A histidine sits on a helix at the middle of this site, its ring open to whatever a binder brings. Next to it the helix turns greasy, and alongside runs the edge of a strand whose backbone is free to pair. The target is ferrous iron transport protein A (FeoA) from Eubacteriales, a small protein linked to bacterial iron uptake. The binder is a nanobody. All structures and outcomes below are computed, not measured, so whether any design really binds is unknown.

Target sequence: MFPLTFGEAGDNLMIQQVGGSEEVKKHLGDLGFVPGASLRVISSHNGDMIIDLKGTKLAITREMASKVRTDKLNSKF

Starting nanobody: QVQLVETGGGLVQPGGSLKLSCAASGSTSGLHLMGWYRQAPGKQRELVATMLLGIAILSEDSVKGRFTISRDNAKNTVYLQMNSLKPEDTAVYYCNAAPGIHSEERYWGQGTQVTVSS

Folding the sequences together gives this model.
């Protein structure tokens, strides 16, 4: 389990935990950042990232990405 | 109770740039979602870019790097930097704000016209 900020372009990750205040967790959850959700890293630069979360493309800062804990998926693409 | 004022629209040549601004006033605390939509004549209003707590939700053009959304929380202002403008970008650009992505409480500006023509 590692912070989303360590993801590299092309990685397929599953969200394990979402940190931050209750307000932050609520809004991240509303965007689809929930345990069990999968995402693909489109690009990253110094921990700032563009990701595809269930068909929605998001730009997320390093600070916010550090609140999301992930694992690599073992599934095929 | 919340007023959104867009500025920065206008006439620009193809390949040019514009920076739109949307300032929120009134009861603005808790407006975590602010962003931009556009509507061309005869088309449905479409998302350009919106930002929630430092996370931008991107249109195809934003992914390609032509448009960049940013926000100054101290000024309650969201910006849209538009580069490499094309005639198909011609539309009325509307600011939108809400407490969150699922909120029924939503505010719209009156829009600013962007026209890309030689």
């Amino acid at each position: 389990m590692f912070p989303l900020t360590f993801g590299e372009a092309g990685d397929n990750l599953m969200i394990q935990q979402v940190g931050g205040s209750e307000e932050v967790k609520k809004h991240l959850g509303d965007l689809g950042f929930v345990p069990g959700a999968s995402l693909r890293v489109i690009s990253s630069h110094n921990g700032d990232m563009i990701i595809d979360l269930k068909g929605t493309k998001l730009a997320i800062t390093r600070e916010m990405a550090s609140k999301v804990r992930t694992d690599k998926l073992n599934s095929k693409f | 109770q919340v007023q959104l004022v867009e500025t920065g629209g206008g006439l620009v040549q193809p390949g040019g740039s514009l920076k739109l601004s949307c300032a929120a006033s009134g009861s603005t605390s808790g407006l975590h979602l602010m962003g931009w939509y556009r509507q061309a004549p005869g088309k449905q209003r479409e998302l350009v870019a919106t930002m929630l707590l430092g996370i931008a939700i991107l249109s195809e053009d934003s992914v390609k790097g032509r448009f960049t959304i940013s926000r100054d929380n101290a000024k309650n202002t969201v910006y849209l930097q538009m580069n490499s403008l094309k005639p198909e970008d011609t539309a009325v650009y509307y600011c939108n704000a809400a407490p969150g992505i699922h909120s029924e409480e939503r505010y719209w500006g009156q829009g600013t016209q962007v026209t890309v023509s030689s």

Residues are numbered sequentially along each chain. The histidine is the target's His27, with Leu31 one turn further along the helix. The strand edge runs from Lys57 to Thr61, and Glu63 and Met64 follow. On the binder, CDR2 (residues 52 to 58) covers most of this surface, while His32 in CDR1 and Ile101 and His102 in CDR3 touch the helix. Each design below changes the best design so far.

## Design 1: His32→Asn + Ile101→Glu

In the starting nanobody, His32 hydrogen-bonds to the target's Glu23 and rests against His27. Ile101 lies on Asp30 and Leu31. Can two smaller or more polar side chains take over on the helix?

Result: This design is much less likely to bind, by the model, and the start remains the best design so far. No reliable placement comes out for either new residue, so the contacts give no reason and cannot separate the two changes.

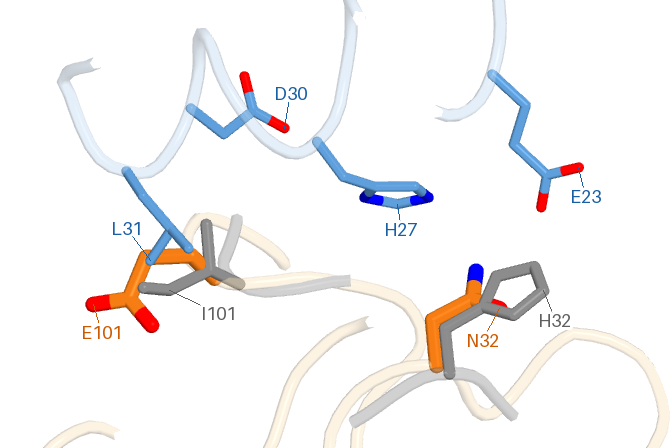
His32→Asn + Ile101→Glu near the target's Glu23, His27, Asp30 and Leu31, with old side chains gray, new ones orange and target residues blue. In every panel, a dashed line is a polar contact in that particular model; the description keeps to bonds found in a majority of the models.

## Design 2: Gly54→Gln + Ile57→Lys + Ile101→Glu

Gly54, in CDR2, only grazes the target's Ala59, Ile60 and Thr61. Ile57 touches Leu31 and Leu58, and Ile101 touches Asp30 and Leu31. What happens when all three become polar or charged?

Result: The trio is predicted to strengthen binding, and all three changes are carried forward. Gln54 now pairs backbone to backbone with Thr61, hydrogen-bonds to Thr61 and Glu63, and touches Met64. Lys57 shifts to Thr56 and Leu58, while Glu101 keeps its predecessor's contacts. The new polar contacts of Gln54 probably help, but the changes came together, so the credit is shared.

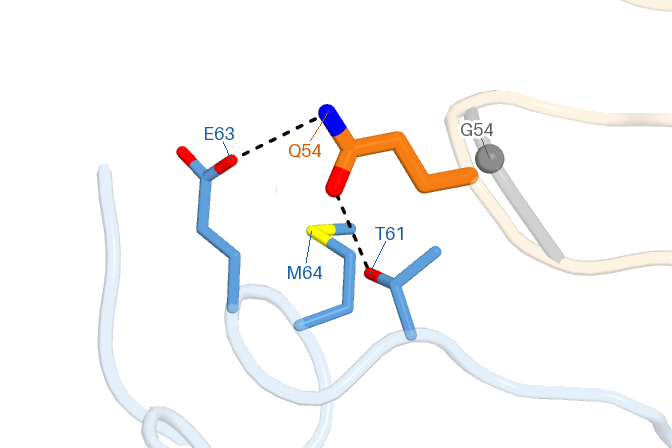
Gly54→Gln beside the target's Thr61, Glu63 and Met64.

## Design 3: His32→Asn + Leu52→Ile

His32 still hydrogen-bonds to Glu23. Leu52, at the start of CDR2, sits against His27 and Leu31. Does the helix accept a smaller polar residue at 32 and a differently branched greasy one at 52?

Result: It is more likely to bind, by the model, and both changes stay. Ile52 keeps both of its predecessor's contacts, as a similar greasy side chain might. Asn32 merely brushes Glu23 and His27, so a hydrogen bond is lost. The binder's Leu58 regains contact with the target's Lys57, but the contacts don't fully explain the gain.

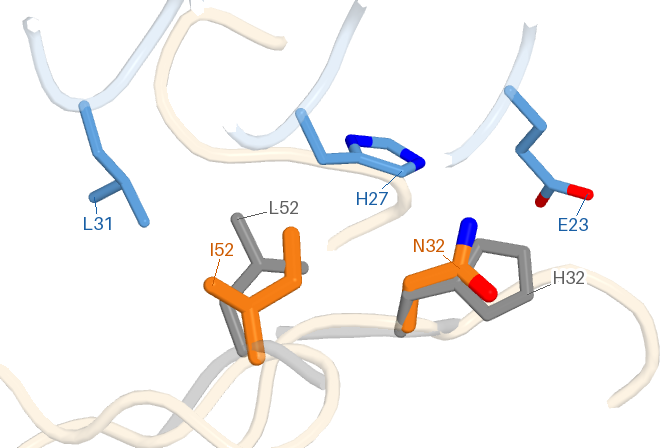
Leu52→Ile + His32→Asn beside the target's Glu23, His27 and Leu31.

## Design 4: Gln54→Lys

Gln54 bonds to Thr61 and Glu63 and touches Met64. Glu63 is negatively charged, so would a positive lysine do better?

Result: The change is predicted to weaken binding, and Gln54 stays. Lys54 does form a salt bridge with Glu63, but it loses the hydrogen bonds to Thr61, including the backbone pairing, and the contact with Met64. One attraction between charges probably doesn't repay those losses.

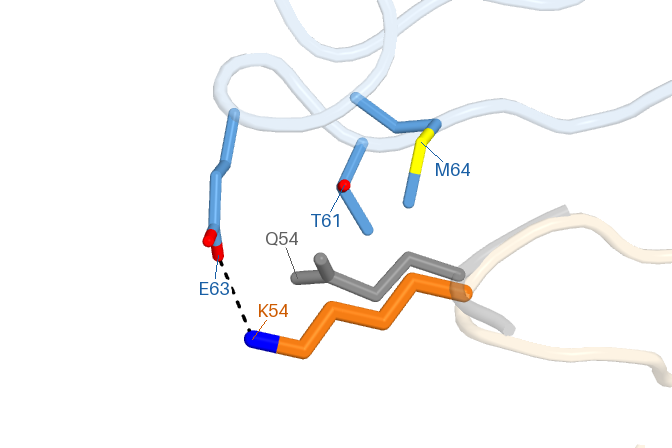
Gln54→Lys beside the target's Thr61, Glu63 and Met64.

## Design 5: Ile52→Gln + Gln54→Asp + Glu101→Tyr

Ile52 covers His27 and Leu31, Gln54 holds Thr61 and Glu63, and Glu101 lies along Asp30 and Leu31. Can a polar, an acidic and an aromatic side chain replace them?

Result: Predicted binding falls sharply, and none of the three is kept. Gln52 gains a hydrogen bond from its backbone to His27 but leaves Leu31. Asp54 keeps only loose contact with Thr61 and brings a negative charge close to Glu63. Tyr101 touches His27 and Leu31. Repulsion between the two acids may contribute, though the changes can't be separated.

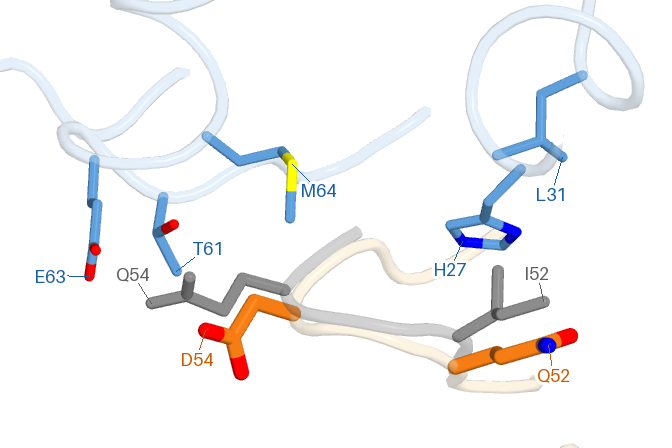
Gln54→Asp + Ile52→Gln near the target's His27, Leu31, Thr61, Glu63 and Met64.

## Design 6: Asn32→Leu + Leu53→Thr + Leu58→Val

Asn32 only brushes the helix. Leu53 touches His27 and Met64. The binder's Leu58 pairs through its backbone with the target's Lys57 and covers Ala59. How does the site take this reshuffle of greasy and polar groups?

Result: It is far less likely to bind, by the model, and the best design so far is unchanged. None of the three new residues is placed reliably. Threonine is more polar than leucine and may suit the greasy contact at 53 poorly, but this design can't isolate that.

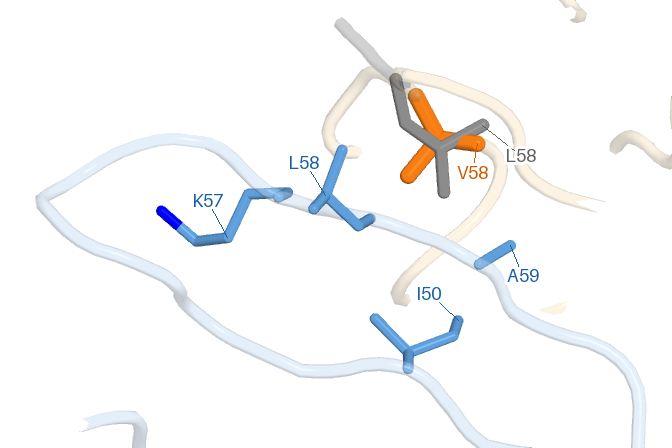
Leu58→Val near the target's Ile50, Lys57, Leu58 and Ala59.

## Design 7: Gln54→Glu + Lys57→Ile

Gln54 again faces Thr61, Glu63 and Met64, while Lys57 touches Thr56 and Leu58. What if position 54 becomes an acid of nearly the same size and position 57 returns to isoleucine?

Result: The pair is predicted to weaken binding by a wide margin, and neither change is kept. Glu54 retains the backbone pairing and a hydrogen bond to Thr61, but its bond to Glu63 gives way to two like charges close together. Ile57 moves back to Leu31 and Leu58. Charge repulsion is a likely factor, not an isolated one.

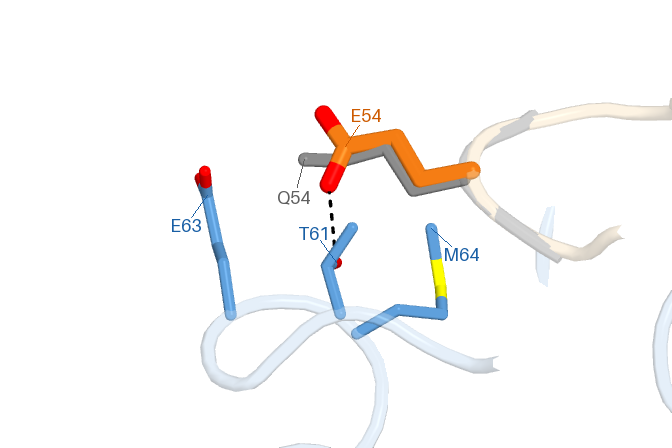
Gln54→Glu beside the target's Thr61, Glu63 and Met64.

## Design 8: Lys57→Trp

Lys57 lies along the target's Thr56 and Leu58. Could a large aromatic ring cover more of that strand?

Result: By the model, this design is much less likely to bind, so Lys57 stays. No dependable pose emerges for Trp57. Its bulk may simply be hard to fit here.

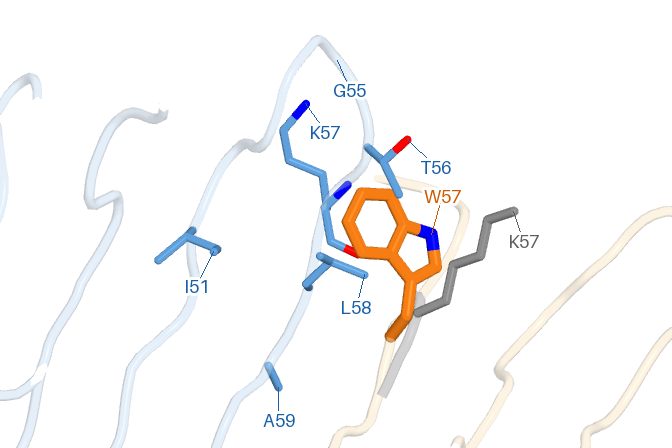
Lys57→Trp, laid onto the earlier design's pose, near the target's Ile51, Gly55, Thr56, Lys57, Leu58 and Ala59.

## Design 9: Leu58→Trp

The binder's Leu58 pairs backbone to backbone with the target's Lys57 and covers Lys57 and Ala59. Is there room for tryptophan at this position?

Result: A large loss of binding is predicted, and Leu58 remains. Trp58 has no trustworthy placement, so the reason is a guess: the ring may be too big for a spot that leucine fills.

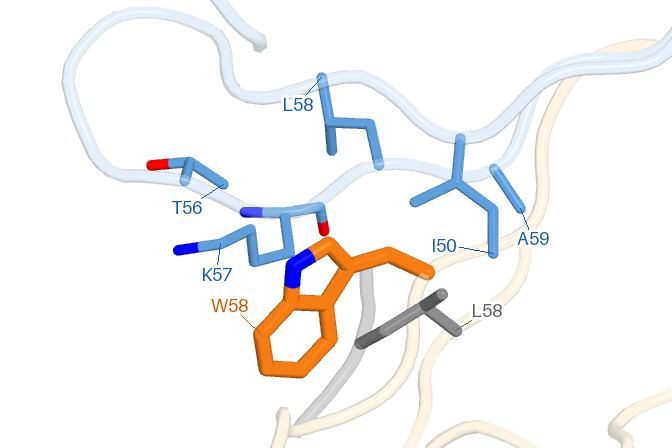
Leu58→Trp, laid onto the earlier design's pose, near the target's Ile50, Thr56, Lys57, Leu58 and Ala59.

## Design 10: Asn32→His + Leu53→Phe + Glu101→Leu

Asn32 brushes Glu23 and His27, Leu53 touches His27 and Met64, and Glu101 lies on Asp30 and Leu31. Would more aromatic and greasy surface grip the helix better?

Result: The model expects much weaker binding, and all three changes are dropped. His32 recovers its hydrogen bond to Glu23, Phe53 touches Val24 and His27 but not Met64, and Leu101 keeps the old contacts. Elsewhere, Gln54 loses a hydrogen bond to Thr61 and His102 loses one to the backbone of Asp30. Those polar losses may matter, but no single change can be blamed.

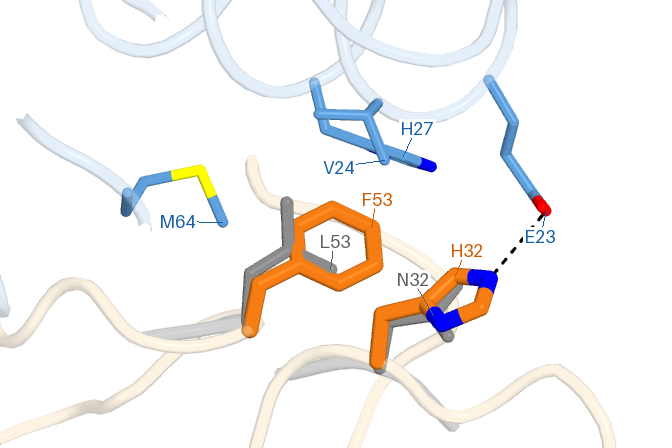
Leu53→Phe + Asn32→His near the target's Glu23, Val24, His27 and Met64.

## Design 11: Ala56→Glu

Ala56 sits mid-CDR2 and pairs backbone to backbone with the target's Ala59. Its side chain is tiny. Can the position carry a longer, charged one?

Result: It is less likely to bind, by the model, and Ala56 stays. The backbone pairing survives, and Glu56 even adds contact with Ala59. The contacts therefore don't explain the loss, though a charge against a small nonpolar residue may carry a cost.

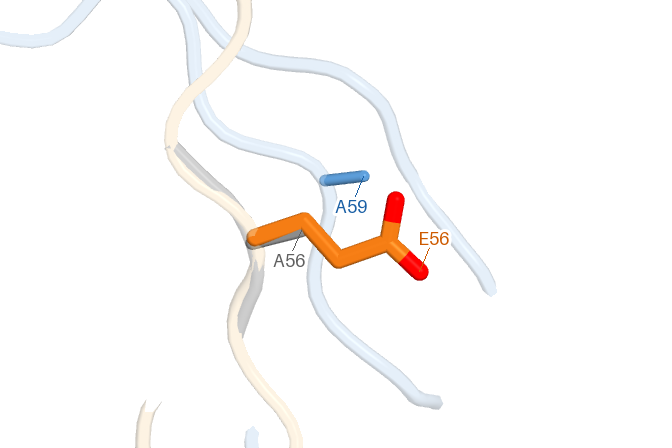
Ala56→Glu beside the target's Ala59.

## Design 12: Leu53→Asn

Leu53 rests on His27 and Met64. Does this spot need grease, or will a polar side chain do?

Result: Predicted binding drops steeply, and Leu53 is retained. Asn53 can't be placed with confidence. Asparagine is polar and shorter, so it probably makes a poorer partner for this surface.

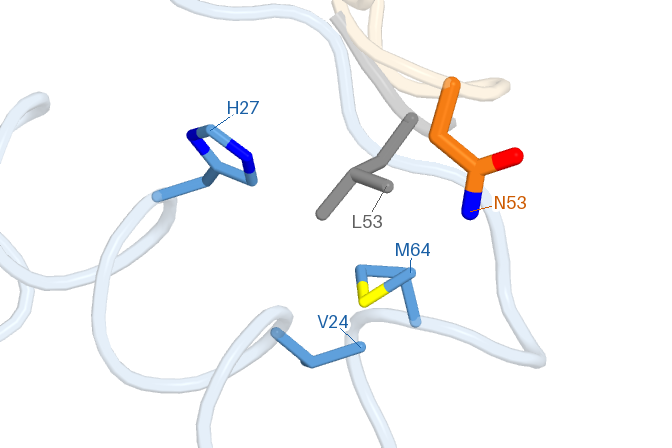
Leu53→Asn, laid onto the earlier design's pose, near the target's Val24, His27 and Met64.

## Design 13: Ile55→Gly + Leu58→Glu

Ile55 reaches the target's Leu28, Leu31, Leu58, Ile60 and Met64, the greasiest patch of the site. The binder's Leu58 covers Lys57 and Ala59. What if one side chain vanishes and the other becomes charged?

Result: The model makes this design far less likely to bind, and neither change is kept. Both residues lack a reliable pose. Glycine has no side chain to fill a greasy patch, which may explain part of the loss, but the two changes stay entangled.

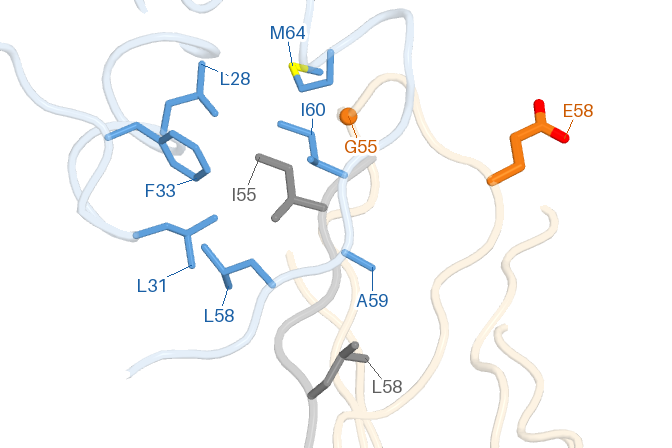
Ile55→Gly + Leu58→Glu, laid onto the earlier design's pose, near the target's Leu28, Leu31, Phe33, Leu58, Ala59, Ile60 and Met64.

## Design 14: Ala56→Pro

Ala56 still pairs with Ala59 through its backbone. Can proline, small but rigid, stand in?

Result: Binding is predicted to weaken greatly, and Ala56 stays. The pose of Pro56 is unreliable. Proline lacks the backbone N–H of other residues, so it is probably worse at pairing with a strand.

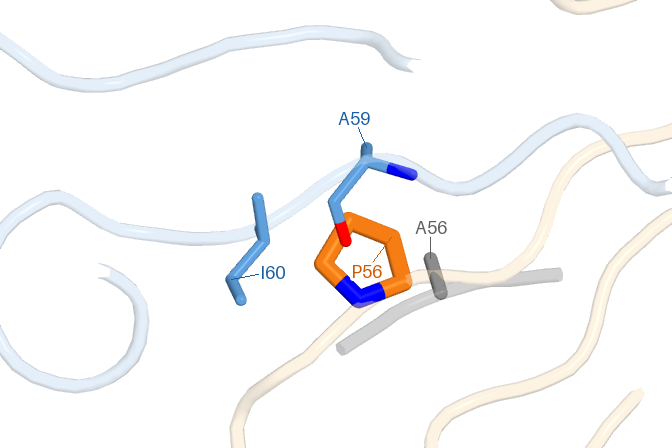
Ala56→Pro, laid onto the earlier design's pose, near the target's Ala59 and Ile60.

## Design 15: Leu53→Val

Leu53 touches His27 and Met64. Valine is just as greasy in character but shorter. Is that enough?

Result: It is much less likely to bind, by the model, and Leu53 holds its place. Val53 keeps His27 but loses Met64, while Asn32 gains a hydrogen bond to Glu23. The shorter side chain may fill the space less well, though the contacts hardly account for so large a drop.

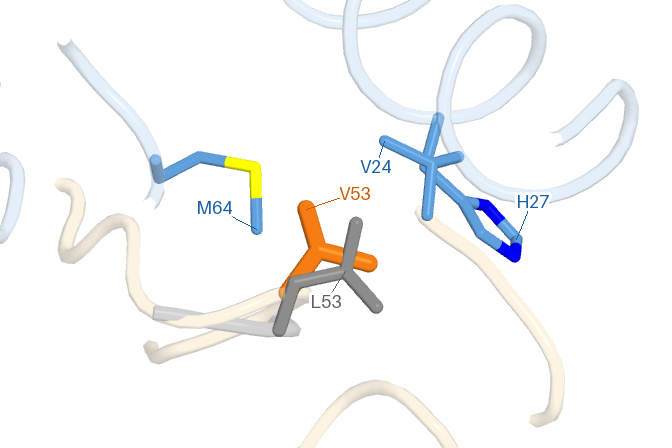
Leu53→Val near the target's Val24, His27 and Met64.

## Design 16: Ile55→Val

Ile55 touches Leu28, Leu31, Leu58, Ile60 and Met64. Does trimming it slightly, while keeping it greasy, cost anything?

Result: The change is predicted to strengthen binding, and Val55 becomes part of the best design so far. It keeps Leu31, Leu58 and Ile60 but gives up Leu28 and Met64. Fewer contacts don't explain a gain; perhaps the smaller side chain fits with less crowding.

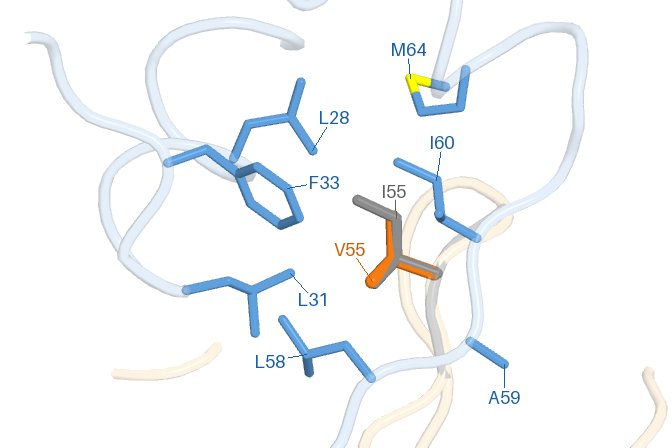
Ile55→Val near the target's Leu28, Leu31, Phe33, Leu58, Ala59, Ile60 and Met64.

## What this target wants

That last design is the overall best, and the model rates it far more likely to bind than the start. It carries Asn32, Ile52, Gln54, Val55, Lys57 and Glu101.

Final nanobody: QVQLVETGGGLVQPGGSLKLSCAASGSTSGLNLMGWYRQAPGKQRELVATMILQVAKLSEDSVKGRFTISRDNAKNTVYLQMNSLKPEDTAVYYCNAAPGEHSEERYWGQGTQVTVSS

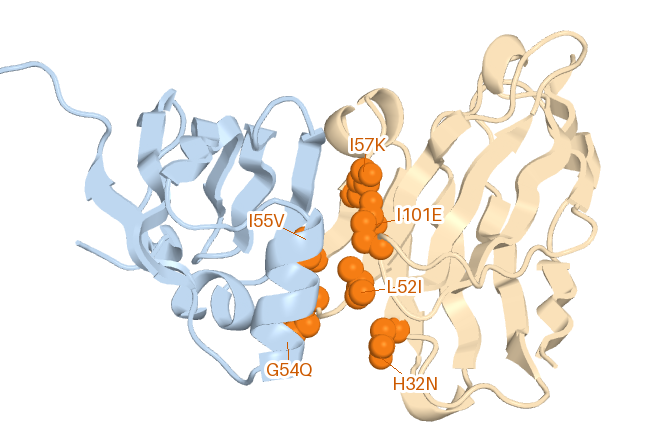
The whole final complex, target pale blue and binder pale orange, with the side chains that differ from the start as orange spheres.

The predictions favor a CDR2 that pairs with the strand edge and presents greasy side chains to the helix. Position 53 wants leucine: valine and asparagine, each tried alone, are both predicted to be much worse. Position 55 wants a medium greasy residue, with valine ahead of isoleucine. Isoleucine serves at 52, against His27 and Leu31.

Position 54 wants a neutral, polar glutamine that can reach both Thr61 and Glu63. Lysine alone is predicted to be worse, and both acids appear only in designs that fare badly, so avoiding negative charge beside Glu63 is sensible but not proven. Position 56 wants to stay small, as alanine, with its backbone free to pair; glutamate costs something and proline much more.

At 57, lysine is favored over tryptophan, while the comparison with isoleucine is blurred by accompanying changes. At 58, leucine is favored over tryptophan, and the case against valine or glutamate is likewise mixed. Positions 32 and 101 are less settled: asparagine and glutamate sit in the best design, yet the two together fail to help the starting one. What suits one position can depend on the rest of the interface.